Interviewer: The most distinctive residue at this site is a phenylalanine in a loop of the target, an acyl-CoA thioesterase from Campylobacter. Our binder is a nanobody, numbered sequentially.

Target: MNEYDESLQDIGLIDSAEIFQGLLNIPATINSTLCGGIVDMKPNYAKTTLMTSNEMVFDDEKLVHGGFIFGAAEWAAHVAINTLHSVTIGAKVNLYAPAKVGDMVEFEAHAYYEESKKREVKVIGTIKEIKIFEGTYQIVVLEEHIFRLQQRKMTSDESQQ

Starting nanobody: QVQLVESGGGLVQAGGSLRLSCAASGSISSILVMGWYRQAPGKERELVAAIMIRSGLTYYADSVKGRFTISRDNAKNTVYLQMNSLKPEDTAVYYCAALKGGSRYAYWGQGTQVTVSS

Predicted structure:
Amino acid sequence: MNEYDESLQDIGLIDSAEIFQGLLNIPATINSTLCGGIVDMKPNYAKTTLMTSNEMVFDDEKLVHGGFIFGAAEWAAHVAINTLHSVTIGAKVNLYAPAKVGDMVEFEAHAYYEESKKREVKVIGTIKEIKIFEGTYQIVVLEEHIFRLQQRKMTSDESQQ
Amino acid sequence: QVQLVESGGGLVQAGGSLRLSCAASGSISSILVMGWYRQAPGKERELVAAIMIRSGLTYYADSVKGRFTISRDNAKNTVYLQMNSLKPEDTAVYYCAALKGGSRYAYWGQGTQVTVSS
């Protein structure tokens, strides 16, 4: 136990990076203020919420930039898959209605093709039960981090030359 | 702020049973998961069991599967660990932990001693 962990233990806190591994297999480092917090999880399912804030504004009328809605929905999709090495490789999205700063967006994600390396996750986003977002994310589940795989592929290609 | 209070530890003979309780209080509405860690002297902490508060999905360490059962009573904001067929190797301080969805840091209880005599 390092000094930082002992300090958190003194005030009843511990770093979440490793505490529930096996049940929560998602990266611990996501910024939940920008991507949303997790309300519930189960196999192939996630429910998350995003409280929209001034950091997400598009203009002076407090329109939320759609990229933050897309990003929060993408996070919900990865939570539904619940693996460390999942990578988004494509998406199709529709933004049906705007969000204004202060709106709470609720996301529900359903993951498909569990036996496949390439998964599809459908995400619905709502404000007060009114659908504002719909997306289908294509996500690849990898055995190791994508940057590790890219390094091995480059080394292999070079040795064949 | 979340406060966790463990109870139910004690001394028990090998083969016996204990039930641990962890009561949560404070700002508890956003708790995603609660569970139990244990730490024996000179050993690293290990996750024993956990439960998703809303869905009821559970996790067990391989060393306790089939012997331990985690459960929840959401009306009382309490999580239980039923420990059966106890072994001397289960001797440890058992800590309750809780994580809010979106929080980087989990909350940690004071711990309760479980001692299994041979």

How do they meet?

Designer: All the structures and effects I describe are computed, not measured. That phenylalanine, F20, lies against the binder's V33, L47, A50 and L99. CDR2 meets the target's L23 and the strand around D40, while CDR3 runs past I14 and S16.

Interviewer: What does Y105H do, in CDR3?

Designer: It is predicted to bind better and becomes the incumbent, the design to beat. The tyrosine hydrogen-bonds to the target's Y4 and rests against L8, I14 and D15, whereas histidine finds no stable partner. Lost contacts don't explain a gain, though the tyrosine may have been holding CDR3 in a less favorable position.

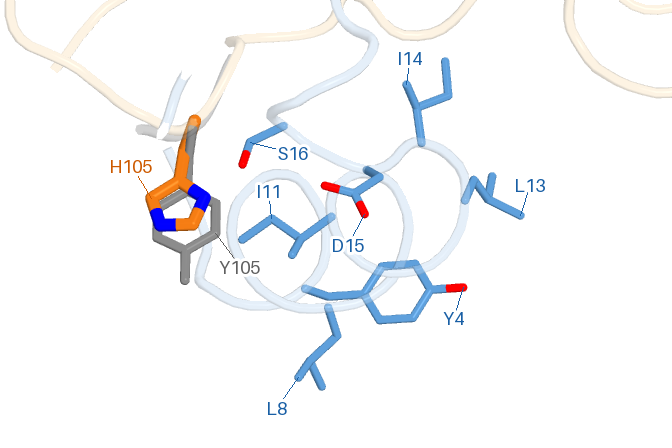
Y105H near the target's Y4, L8, I14 and D15, with the old side chain gray, the new one orange and target residues blue. Here and below, any dashes link polar atoms that lie close in one sampled model; only those that persist from model to model count as bonds in the text.

Interviewer: And R54N in CDR2 with G102F in CDR3?

Designer: Predicted binding is essentially unchanged, so the incumbent stays. Arginine lies against the target's V39 and D40; asparagine still touches D40 and hydrogen-bonds to the V39 backbone. F102 gives up glycine's backbone bond to the target's S32 and settles on G36 and G37. These trades may offset each other.

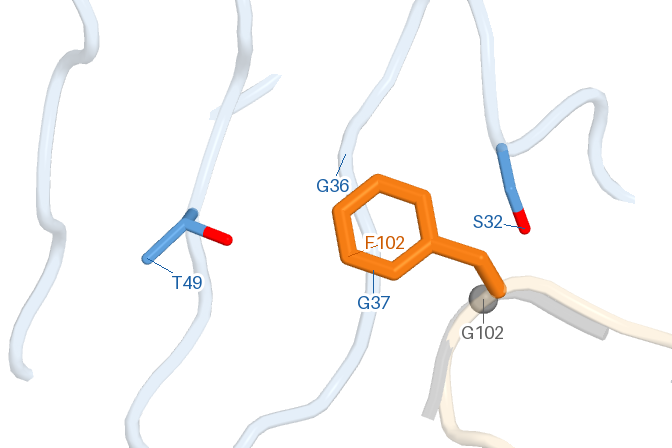
G102F with the target's S32, G36 and G37.

Interviewer: What about G35Y, in CDR1?

Designer: That variant is far less likely to bind, by the model. Glycine only grazes the target's F20, and with tyrosine no reliable pose emerges. I infer that the space a glycine leaves is room F20 needs.

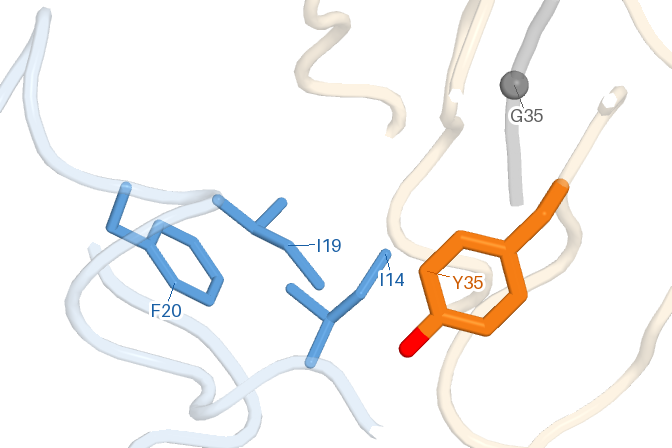
G35Y beside the target's I14, I19 and F20.

Interviewer: Suppose G102F comes with A106P.

Designer: Predicted binding is improved, and both edits carry forward. This time F102 touches the target's G37 while keeping the backbone bond to S32. Proline, like the alanine before it, sits on the target's I19. The binder's R104 gains contact with L24 and hydrogen bonds to the backbone of I26 and P27. Proline may stiffen CDR3 in a useful shape, but neither edit is tested alone.

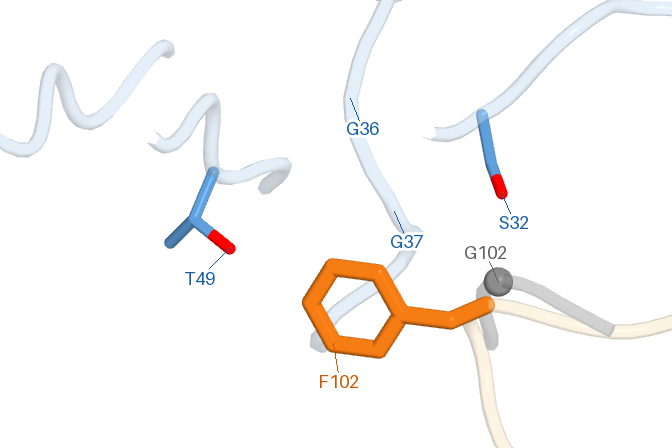
G102F, from the variant with A106P, near the target's S32, G36 and G37.

Interviewer: How does M52W in CDR2 fare alongside R104V?

Designer: The pair is predicted to bind far worse. In the incumbent, M52 fits against the target's L23 and M41, and R104 stretches along S16, I19, L24 and A28 to make its two backbone bonds. The variant has no dependable pose. Tryptophan may be too bulky, valine too short, or both.

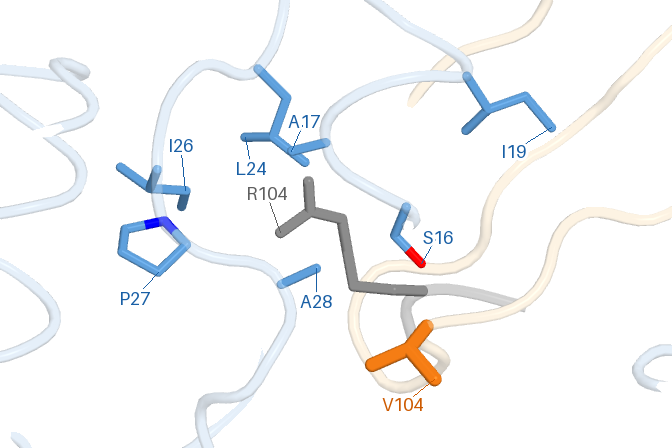
R104V with the target's S16, I19, L24, I26, P27 and A28.

Interviewer: What happens with L57W in CDR2 and H105V?

Designer: This variant is predicted to bind more tightly and takes over as incumbent. Leucine covers the target's L23 and P43, and tryptophan's broad ring extends that to M41 and K42. Histidine 105 only brushes the target's S16, and valine has no lasting contact. The wider nonpolar cover is a plausible cause, although the edits aren't separated.

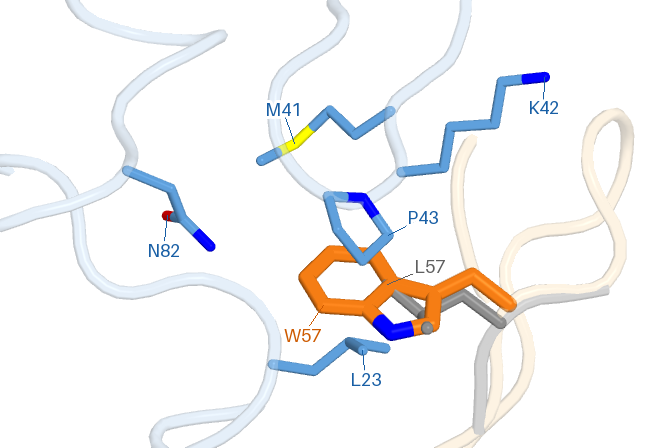
L57W with the target's L23, M41, K42 and P43.

Interviewer: Within CDR3, what of G101L plus R104H?

Designer: Predicted binding is sharply reduced. G101 makes a backbone-to-backbone hydrogen bond with the target's I38; leucine loses it and leans on V39. Histidine keeps only A28 from arginine's partners, and the binder's F102 loses its bond to S32. The loop seems to come loose at several anchors.

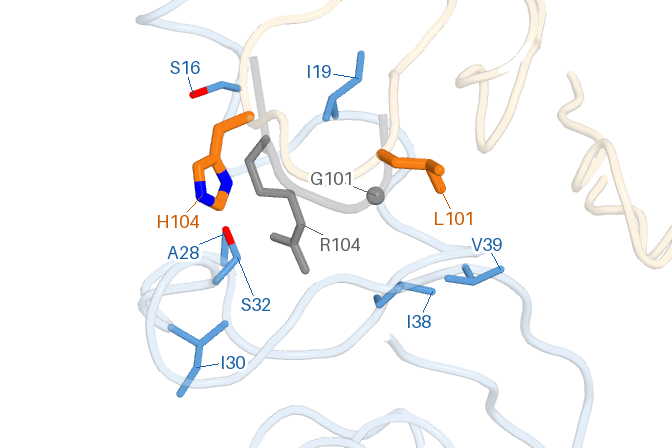
G101L and R104H among the target's S16, A28, I38 and V39.

Interviewer: And G101P with F102I?

Designer: The model makes it much less likely to bind. Proline touches the target's I38, but it has no amide hydrogen to donate, and the backbone bond is gone. Isoleucine barely reaches the target's S32, losing that bond too, and R104 lets go of the I26 backbone. This turn may depend on glycine's flexibility, though either edit could disturb it.

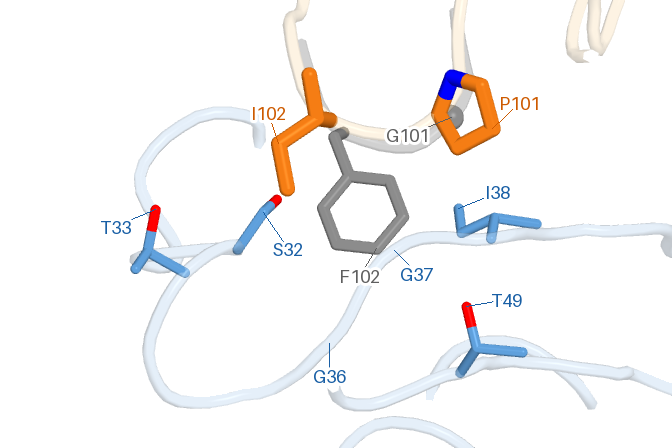
G101P and F102I near the target's S32, G37 and I38.

Interviewer: What if R104V is paired with S55E in CDR2?

Designer: It is predicted to bind much more weakly. S55 hydrogen-bonds to the target's D40, through both backbone and side chain, and to the M41 backbone. Glutamate trades those for a salt bridge with K42 and puts a negative charge beside D40. Valine retains S16 and A28 but cannot make arginine's hydrogen bonds. Both edits have a plausible cost.

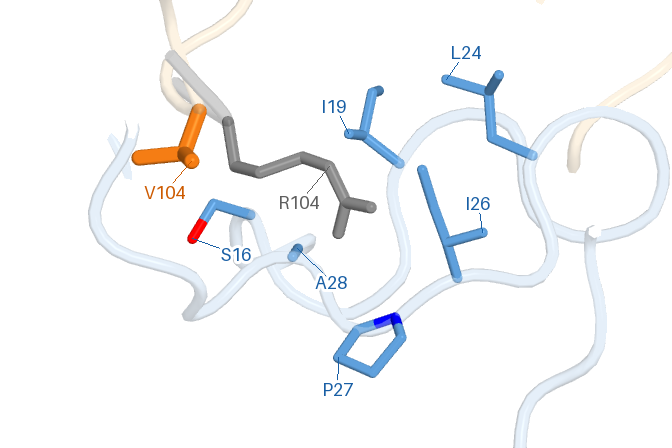
R104V, from the variant with S55E, near the target's S16, I26, P27 and A28.

Interviewer: How about M52Y and S55N?

Designer: Predicted binding is greatly reduced. Tyrosine keeps methionine's contacts with the target's L23 and M41 and adds a bond to the L23 backbone. Asparagine still bonds to D40 and M41, but serine's backbone bond to D40 and its K42 contact disappear. The binder's W57 also leaves M41. Such modest changes don't fully explain the drop; crowding is one possibility.

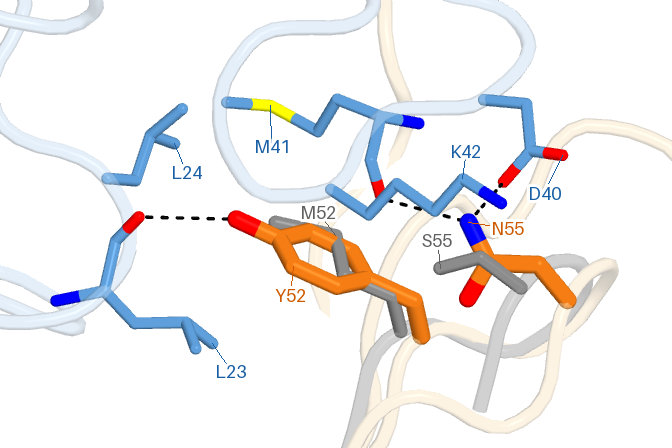
M52Y and S55N with the target's L23, D40, M41 and K42.

Interviewer: Take F102L with R104G.

Designer: That is predicted to bind worse. Leucine drops the bond to the target's S32 and nestles among L24, I26, A28, I38 and W75, partly where the arginine lay. Glycine at 104 scarcely touches S16, and the binder's G101 loses its bond to I38. The new hydrophobic packing apparently doesn't repay the lost hydrogen bonds.

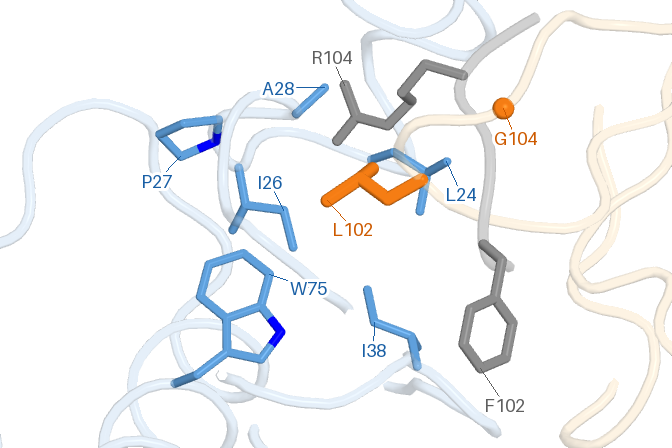
F102L and R104G near the target's L24, I26, A28, I38 and W75, with the old binder laid onto the new pose.

Interviewer: What does A50Y do, in CDR2?

Designer: By the model, it is far less likely to bind. Alanine touches the target's F20, and tyrosine reaches both F20 and L23. However, the binder's W57 loses L23, and S55 loses K42 and its bond to M41. The ring probably acts as a wedge, gaining contact locally while displacing the rest of CDR2.

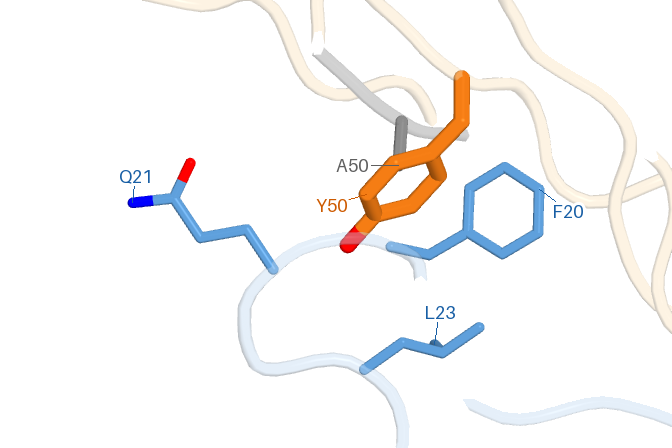
A50Y with the target's F20, Q21 and L23.

Interviewer: And S55H together with W57F?

Designer: The variant is predicted to bind far more weakly. Histidine keeps one bond to the target's D40 but loses serine's others. Phenylalanine covers only L23 and P43, giving up M41 and K42. Leucine covers just those two in earlier incumbents, so I suspect the histidine, without being able to isolate it.

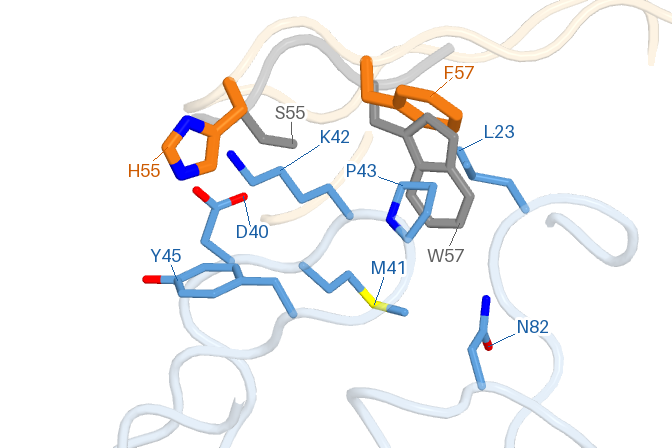
S55H and W57F with the target's L23, D40, M41, K42 and P43.

Interviewer: What about the neighboring T58A?

Designer: Predicted binding stays about level, and the incumbent stands. Threonine and alanine alike hardly touch the target's L23, so this side chain seems to contribute little.

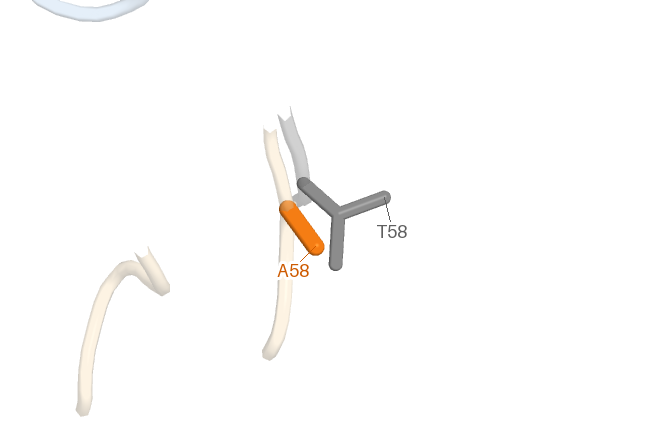
T58A, with no target residue close enough to be drawn.

Interviewer: How do L32M in CDR1 and A98W in CDR3 do?

Designer: They are predicted to bind far worse. L32 rests on the target's I38 and D40, and A98 is at the fringe of F20. The variant yields no trustworthy pose to compare. Tryptophan may overfill the space near F20, though methionine could share the blame.

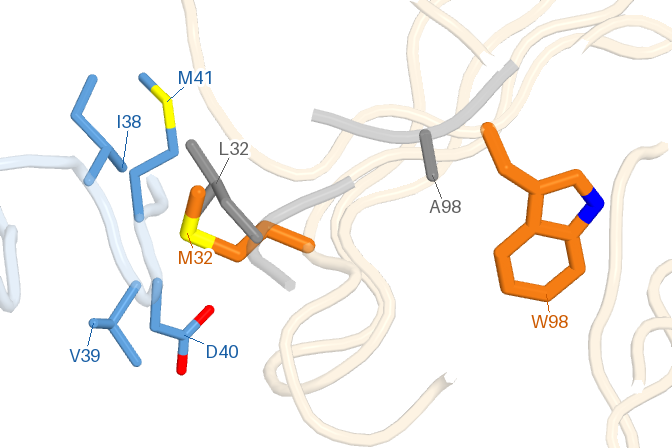
L32M and A98W, shown with the target's I38, V39, D40 and M41.

Interviewer: And G35V with V105I?

Designer: Predicted binding is reduced by a wide margin. Valine 35 presses on the target's F20, which glycine only skims, and the binder's V33 and Y37 lose their packing against that ring. Isoleucine 105 picks up the target's L13, where valine has no steady partner. Given G35Y, added bulk at 35 is the likelier cause.

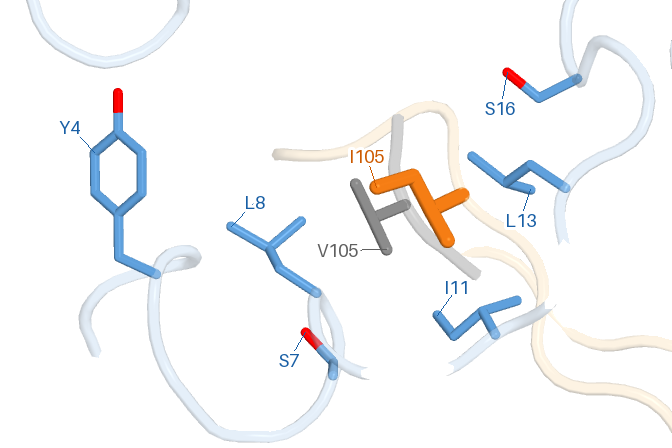
V105I near the target's L8, I11, L13 and S16.

Interviewer: What comes of Y59N in CDR2 with F102Y?

Designer: There is no clear change in predicted binding, so neither edit is kept. Asparagine preserves tyrosine's contacts with the target's G22 and L23 and adds a bond to the Q21 backbone. Y102 keeps phenylalanine's backbone bond to S32 and touches G37. Both positions appear to have some latitude.

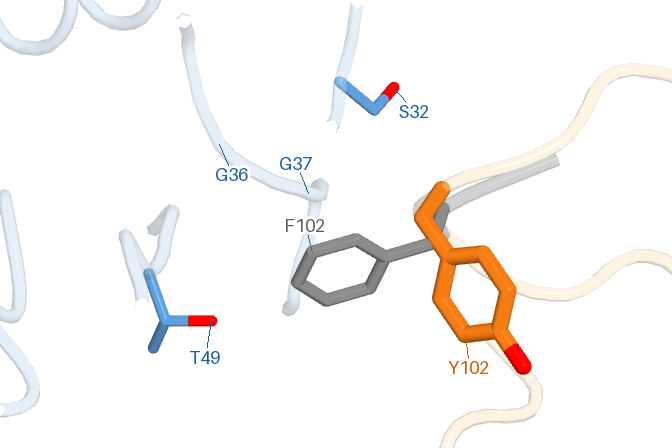
F102Y with the target's S32, G36 and G37.

Interviewer: Which design comes out best overall?

Designer: The incumbent carrying L57W, G102F, Y105V and A106P. It is predicted to bind far better than the start, with a confidently modelled interface.

Final nanobody: QVQLVESGGGLVQAGGSLRLSCAASGSISSILVMGWYRQAPGKERELVAAIMIRSGWTYYADSVKGRFTISRDNAKNTVYLQMNSLKPEDTAVYYCAALKGFSRVPYWGQGTQVTVSS

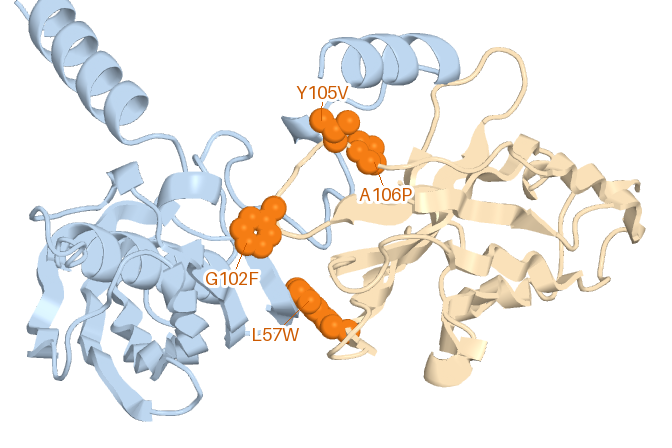
The final complex, with the target pale blue, the binder pale orange and side chains that differ from the start as orange spheres.

Interviewer: So what does this target want from a binder?

Designer: The predictions favor a nonpolar cradle for the target's F20, formed by V33, Y37, L47 and L99, with room left by small residues at 35, 50 and probably 98. The framework's Y37 and W108 also cover the target's I14 and I19.

In CDR2, they favor a flexible methionine at 52, a small serine at 55 bonding to the target's D40 and M41, and a broad tryptophan at 57. In CDR3, they favor glycine at 101 pairing with the target's I38, an aromatic at 102, proline at 106, and a long arginine at 104 reaching the backbone of I26 and P27. Most of these preferences come from paired edits, so they are less certain individually. Positions 58 and 105 need no firm contact.

Avoid bulk around the target's F20, negative charge beside its D40, and edits that trade hydrogen bonds to its backbone for extra packing.